Side-chain substitutions in a nanobody modelled against single-stranded DNA-binding protein

The starting design was a 119-residue nanobody that sat across a helical stretch of its target, single-stranded DNA-binding protein, touching it with all three complementarity-determining regions (CDRs). All structures and binding effects described here were model predictions, and experiments might show otherwise.

Target sequence: MNSSNQQQAENHHSPITTTLSGVITKSPSRIKGNTGRPMVKATILAESDKRSSYPLTVVGFDIMALELMAHLRGERLTVTGRMEWNGGYSIVADQIVSV

Starting nanobody sequence: DVQLVESGGGLVQAGGSLRLSCAASGFTFRRYNMYWGRQAPGKGREWVSGISFRDDFIYYADSVKGRFTISRDNAKNTLYLQMNNLKPEDTALYYCARGPLGSSRNWYWGQGTQVTVSS

Predicted structure:
């Protein structure tokens, strides 16, 4: 099991981590970040037991960028990561599983 | 059956170089992202590098940037890791991994090849 690359040393912030699933509605595409890190985004229609499905931007950095880029529109993903709101919902992925 | 077989490890002095290979079989190599991970004694596994199948989209851990180079040869179904300017901290068992794709949801790992860097 290879989850150690996402360690947060000396970090006392505990961001809220959420697991969501949905079908990709906009294909993954590379975006140019300020840092030069590999960065990819896609859109899923996020599913919920508690509310209507909603569009969610999935953002992947580094290894998650490579994993996200391997998927196509129409595939269903389960994504674990940190939720952000900036005029729309987004999740910064810590883990991506295709189901 | 998916198989990943690493080779090229060994004992090397600090500052030296090694080139790791990962021979892949049992799947269509050119269609998968491929990765190197490592595990030092008493520590968890960590990602070292990854290479996308389509775009030369490459990831390196900060600790290895500028020293390690990942590459692949799709004709030979082989993944490589060129390791230069090796440090004692690079001592680890190095694993090749194949990422998931579509309905093939599993990660696959090789047995690993030992790299030991002495001062």
């Amino acid at each position: 099991m290879n989850s150690s690359n996402q360690q947060q040393a000396e970090n006392h912030h505990s961001p809220i981590t959420t697991t969501l699933s949905g079908v990709i509605t906009k294909s993954p595409s590379r975006i140019k970040g300020n840092t030069g890190r590999p960065m990819v985004k896609a859109t899923i229609l996020a599913e919920s037991d508690k509310r209507s499905s909603y569009p969610l931007t999935v953002v992947g950095f580094d290894i998650m960028a490579l994993e996200l880029m391997a998927h196509l529109r129409g595939e269903r993903l389960t994504v674990t990561g940190r939720m952000e709101w900036n005029g729309g919902y987004s999740i910064v992925a810590d883990q991506i599983v295709s189901v | 059956d998916v198989q990943l077989v690493e080779s090229g490890g060994g004992l090397v002095q600090a500052g030296g170089s090694l080139r790791l290979s990962c021979a892949a079989s049992g799947f269509t190599f050119r269609r998968y992202n491929m990765y190197w991970g490592r595990q030092a004694p008493g520590k968890g596994r960590e990602w070292v590098s990854g290479i996308s199948f389509r775009d030369d989209f490459i990831y390196y851990a900060d600790s290895v940037k500028g020293r390690f180079t990942i590459s692949r040869d799709n004709a030979k179904n082989t993944l490589y890791l060129q390791m230069n300017n090796l440090k004692p901290e690079d001592t680890a068992l190095y694993y090749c991994a194949r990422g998931p794709l579509g309905s093939s949801r599993n990660w696959y790992w090789g047995q690993g090849t030992q790299v030991t860097v002495s001062s």

Numbering ran sequentially along each chain, not by an antibody scheme. In CDR1, Asn33 hydrogen-bonded to the backbone of target Leu66, while Tyr35 lay against target Ile63, Leu66 and Glu67 and hydrogen-bonded to the glutamate. In CDR2, Phe53 met target Ala70, Phe57 covered a patch around target Pro38 and Leu66, and Tyr59 rested on target Asp62. From CDR3, Pro100 and Trp107 leaned on target Glu67. Each mutant was made from, and compared with, the best design so far, termed the incumbent.

With serine in place of Gly99 in CDR3, predicted binding was far stronger than for the starting design. Glycine had only grazed target Glu67, whereas serine hydrogen-bonded to it, as binder Asn33 now also did. A small hydroxyl donor probably suited the carboxylate, outweighing the loss of a hydrogen bond from binder Arg54 to the backbone of target Met69. This mutant became the incumbent.

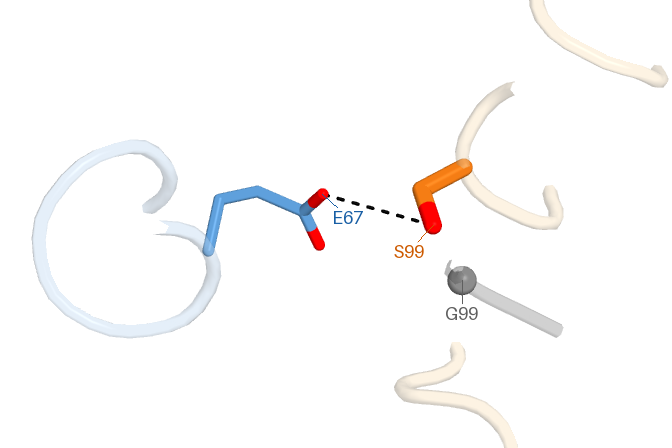
Serine in place of binder Gly99 beside target Glu67, with the old side chain in gray, the new in orange and target residues in blue. The close-ups each come from a single predicted structure, whose polar contacts are dashed; some don't hold up in repeat predictions, and the text doesn't count them.

Under two CDR3 substitutions, glycine in place of Ser99 and tyrosine in place of Trp107, modelled binding was much worse. Tyrosine kept tryptophan's contact with target Glu67 and added a hydrogen bond, but the glutamate lost its bonds to binder residues 99 and 33 and its packing against binder Tyr35. Undoing the serine was a plausible cause, although the tyrosine's effect was not isolated.

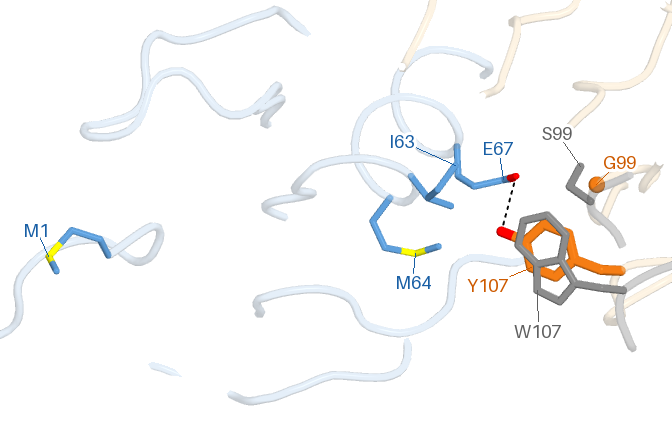
Tyrosine and glycine in place of binder Trp107 and Ser99, with target Ile63, Met64 and Glu67.

With threonine introduced in place of Ile51 in CDR2 and leucine in place of Trp107 in CDR3, predicted affinity fell sharply. Binder residue 51 remained marginal to target Leu66. Leucine did not maintain tryptophan's contact with target Glu67, and binder Asn33 lost its bond to that glutamate. The broad indole may have helped hold the site together, though threonine could also have disturbed the nanobody's own packing.

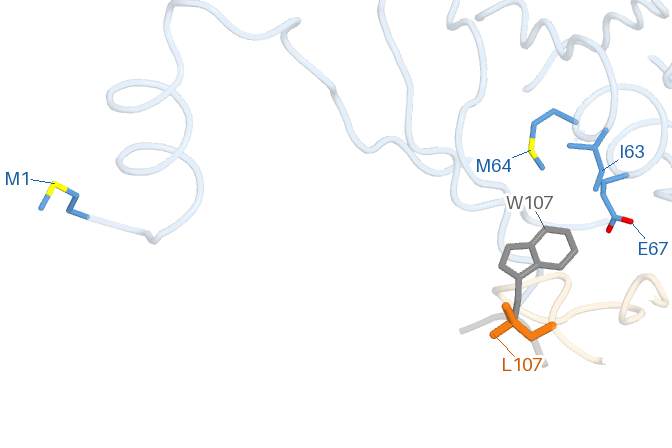
Leucine in place of binder Trp107, with target Ile63, Met64 and Glu67.

Leucine in place of Phe57 in CDR2, together with glycine in place of Arg105 in CDR3, seemed to enhance predicted affinity. Leucine retained contact with target Arg30, Leu66 and Met69 but gave up Pro38, Val40 and Ala65. Binder residue 105 merely exchanged a glancing contact with target Gln95 for one with Val97. These contacts did not explain the gain, and neither substitution could be credited alone. Both were carried forward.

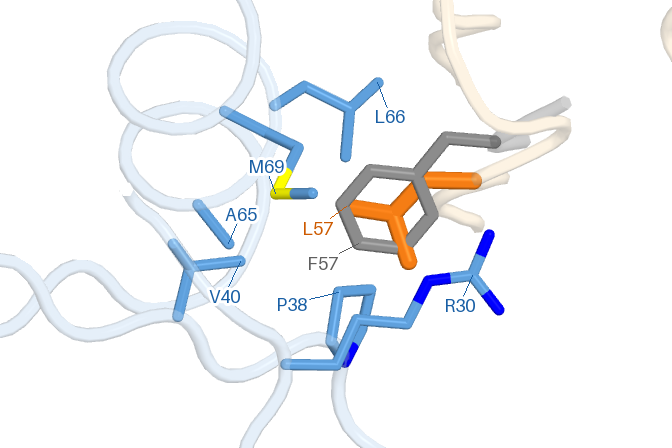
Leucine in place of binder Phe57, among target Arg30, Pro38, Val40, Ala65, Leu66 and Met69.

With tyrosine in place of Asn33 in CDR1 and tryptophan in place of Asp56 in CDR2, computed binding was far weaker than for the incumbent. Asparagine had hydrogen-bonded to target Glu67 and the Leu66 backbone, while aspartate had only brushed target Arg30. The mutant could not be placed reliably on the target, perhaps because a large ring could not reproduce asparagine's compact bridge, though the tryptophan may have contributed.

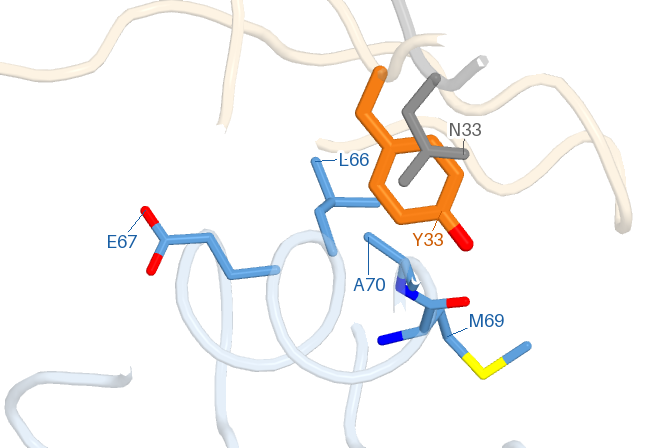
Tyrosine in place of binder Asn33, with target Leu66, Glu67, Met69 and Ala70.

Under the pairing of arginine in place of Tyr35 in CDR1 and isoleucine in place of Phe53 in CDR2, predicted binding was much worse. The tyrosine had spanned target Ile63, Leu66 and Glu67, and the phenylalanine had covered target Ala70. No dependable binding mode emerged, possibly because two aromatic faces had been withdrawn from the helix.

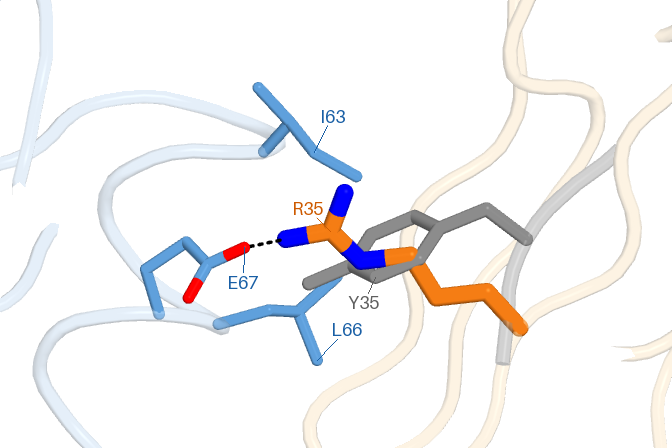
Arginine in place of binder Tyr35, with target Ile63, Leu66 and Glu67.

With histidine introduced in place of Leu57 in CDR2, expected affinity fell steeply. Leucine had nestled against target Arg30, Leu66 and Met69, whereas the mutant's position on the target was uncertain. Since both leucine and phenylalanine had been accommodated here, the polar imidazole was probably a poor match for a largely nonpolar patch.

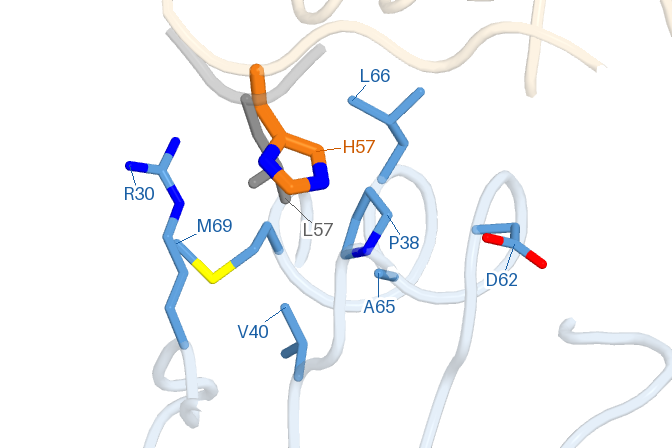
Histidine in place of binder Leu57, among target residues including Arg30, Leu66 and Met69.

Histidine in place of Tyr59 in CDR2 seemed to diminish predicted affinity. Both rings lay against target Pro38, Asp62 and Ile63, so no lost partner accounted for the decline. The smaller, more polar ring may have covered the same surface less effectively.

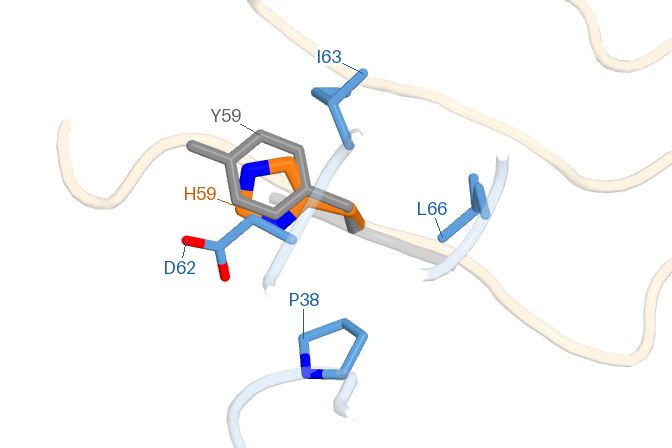
Histidine in place of binder Tyr59, with target Pro38, Asp62, Ile63 and Leu66.

With phenylalanine in place of Tyr35 in CDR1 and isoleucine in place of Gly50 in CDR2, modelled binding was far weaker than for the incumbent. No trustworthy complex was obtained. Phenylalanine lacked the hydroxyl for bonding to target Glu67, and isoleucine added bulk where glycine had scarcely reached target Leu66. Either a missing bond or crowding could have been responsible.

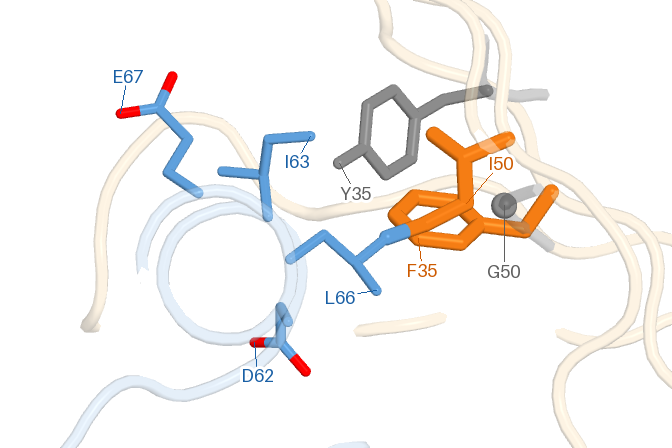
Phenylalanine and isoleucine in place of binder Tyr35 and Gly50, with target Asp62, Ile63, Leu66 and Glu67.

Under a single CDR3 substitution, leucine in place of Ser99, computed binding was worse. Leucine touched target Glu67 without replacing serine's hydrogen bond, and binder Trp107 lost its contact with that residue. The carboxylate appeared better served by a small donor than by added hydrocarbon.

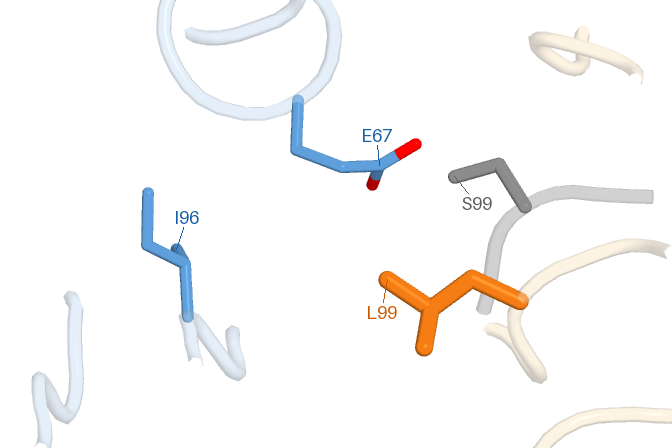
Leucine in place of binder Ser99, with target Glu67 and Ile96.

With phenylalanine introduced in place of Ser52 in CDR2, predicted affinity fell. Serine had hardly met target Leu66, whereas the ring settled against target Met69 and Ala70. This added nonpolar contact looked chemically reasonable and left the decline unexplained.

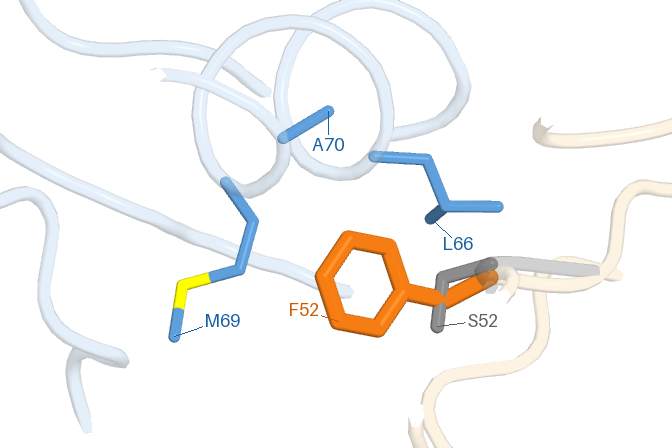
Phenylalanine in place of binder Ser52, with target Leu66, Met69 and Ala70.

Leucine in place of Tyr35 in CDR1, with tyrosine in place of Asp56 in CDR2, seemed to diminish modelled affinity greatly. Leucine only skimmed target Ile63 and Leu66 and made no bond to Glu67. The nanobody shifted, gaining hydrogen bonds from its Tyr56 backbone to target Arg30, and from its Arg54 and Gly102 to the target backbone. However, binder Asn33 and Ser99 lost their bonds to target Glu67, and binder Phe53 left target Ala70. The new bonds apparently could not compensate for these losses.

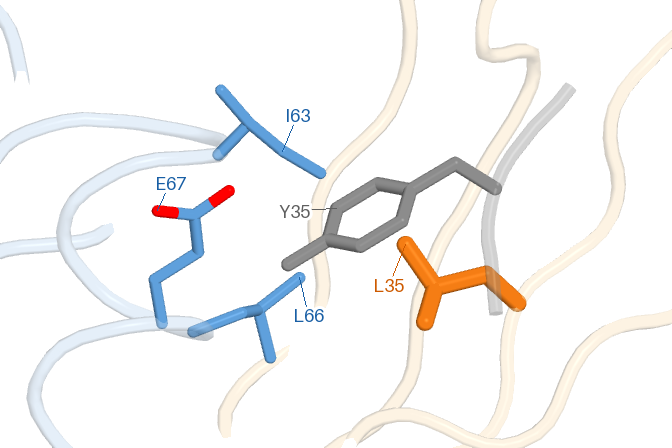
Leucine in place of binder Tyr35, with target Ile63, Leu66 and Glu67.

With proline in place of Asp56 in CDR2, predicted binding was about the same as for the incumbent. Both residues made only slight contact with target Arg30, suggesting that this side chain contributed little. Binder Arg54 gained a hydrogen bond to the backbone of target Ala70 without evident benefit, and the incumbent was retained.

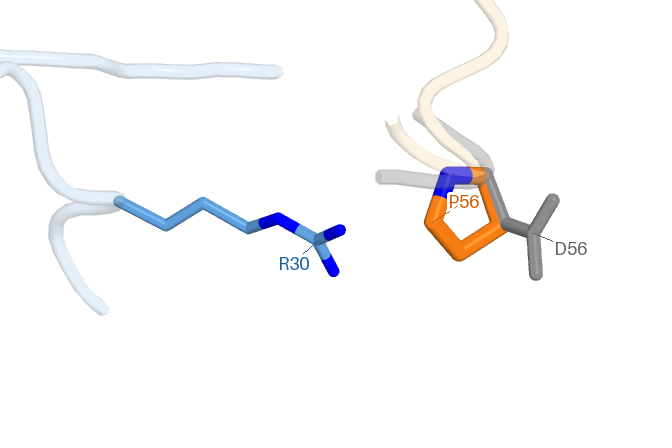
Proline in place of binder Asp56, beside target Arg30.

Under the combination of isoleucine in place of Tyr35 in CDR1 and aspartate in place of Ser99 in CDR3, expected binding was much worse. The nanobody found no well-defined position on the target. Both original residues had hydrogen-bonded to target Glu67, and their removal may have been compounded by repulsion between the new aspartate and that glutamate.

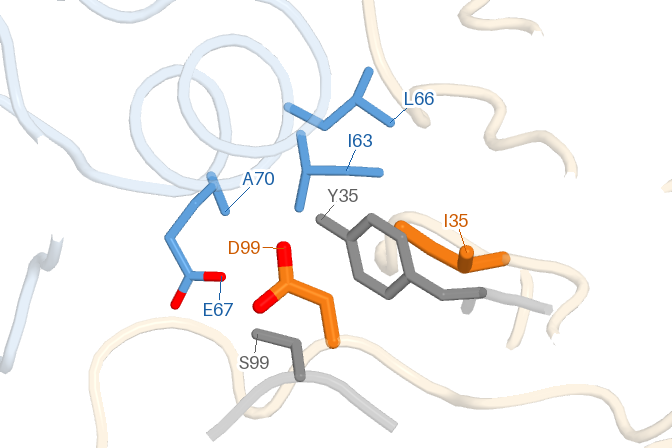
Isoleucine and aspartate in place of binder Tyr35 and Ser99, with target Ile63, Leu66, Glu67 and Ala70.

With arginine introduced in place of Tyr59 in CDR2, computed affinity fell sharply. Tyrosine had covered target Pro38, Asp62 and Ile63. Although arginine might in principle have paired with the aspartate, no credible arrangement resulted. Alongside the milder decline with histidine, this suggested that an aromatic ring mattered more here than complementary charge.

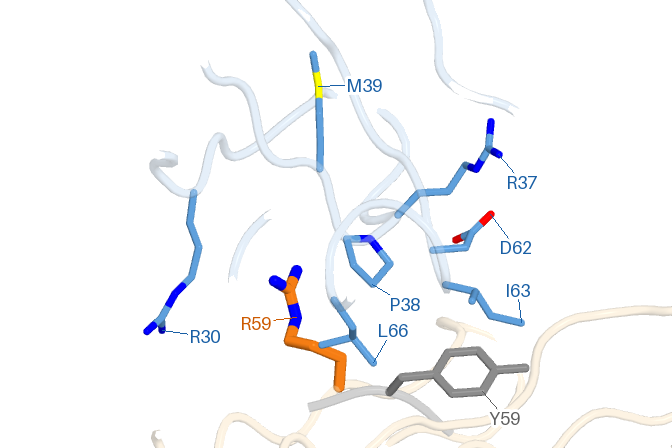
Arginine in place of binder Tyr59, among target residues including Arg30, Arg37, Pro38, Asp62 and Ile63.

Tyrosine in place of Gly102 and lysine in place of Asn106, both in CDR3, seemed to enhance predicted affinity. Where glycine had only brushed target Ser98, tyrosine lay against target Glu75, Ser98 and Val99, hydrogen-bonding to Glu75 and, through its backbone, to Ser98. Binder Ser103 and Ser104 also gained main-chain hydrogen bonds with the backbone of target Ser98. Binder residue 106 made no lasting contact before or after, so tyrosine was the likelier contributor, although it was never tested alone. Both substitutions entered the incumbent.

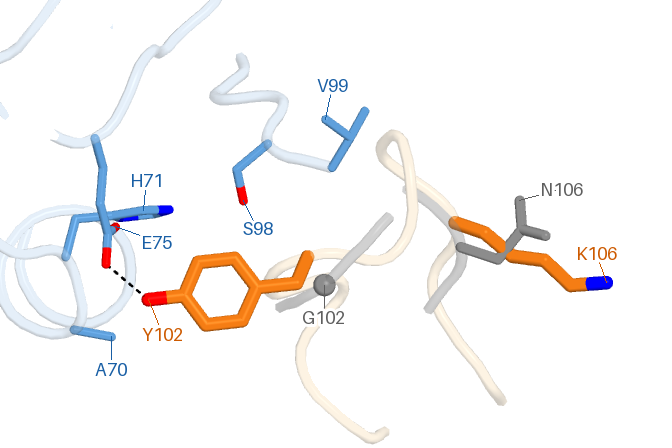
Tyrosine and lysine in place of binder Gly102 and Asn106, with target Ala70, His71, Glu75, Ser98 and Val99.

With arginine alone in place of Tyr35 in CDR1, modelled binding was far weaker than for the incumbent. Tyrosine had covered target Ile63 and Leu66 while bonding to Glu67, whereas the mutant could not be positioned with any certainty. A flexible cation apparently could not replace that combination of ring and hydroxyl, even beside a glutamate.

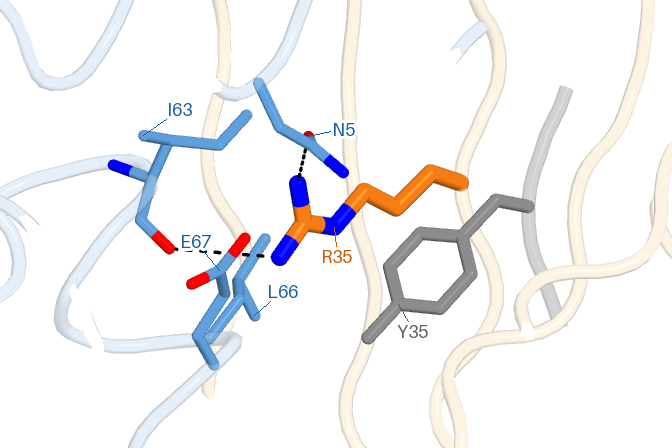
Arginine in place of binder Tyr35, with target Asn5, Ile63, Leu66 and Glu67.

The best design overall carried Leu57, Ser99, Tyr102, Gly105 and Lys106. Its interface was modelled with confidence, and its predicted binding was far stronger than that of the starting design.

Final nanobody sequence: DVQLVESGGGLVQAGGSLRLSCAASGFTFRRYNMYWGRQAPGKGREWVSGISFRDDLIYYADSVKGRFTISRDNAKNTLYLQMNNLKPEDTALYYCARSPLYSSGKWYWGQGTQVTVSS

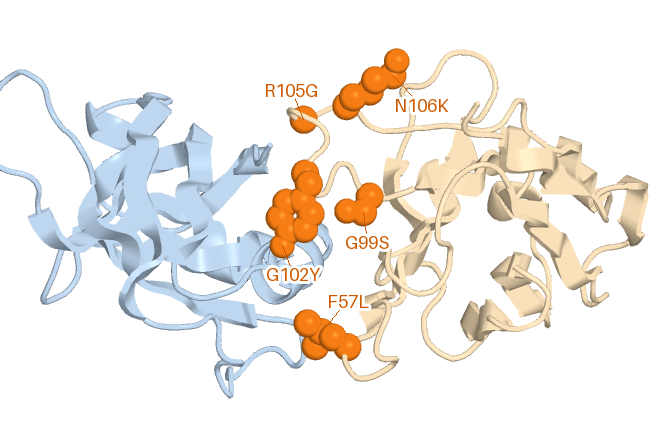
The whole final complex, with the target in pale blue, the binder in pale orange and side chains that differ from the start as orange spheres.

Overall, the predictions favored a binder that surrounded target Glu67 with neutral hydrogen-bond donors and covered the neighboring nonpolar face of the helix. On the binder, this meant compact Asn33 and Ser99, the ring and hydroxyl of Tyr35, and probably the broad indole of Trp107, flanked by a hydrophobic residue at 57 and tyrosine at 59. They also favored a CDR3 that reached target Glu75 and Ser98, as the loop bearing Tyr102 and Lys106 did. Single substitutions argued against arginine at binder positions 35 and 59, histidine at 57 and 59, phenylalanine at 52 and leucine at 99. Paired substitutions cautioned, less decisively, against bulk at binder positions 33 and 50 and negative charge at 99.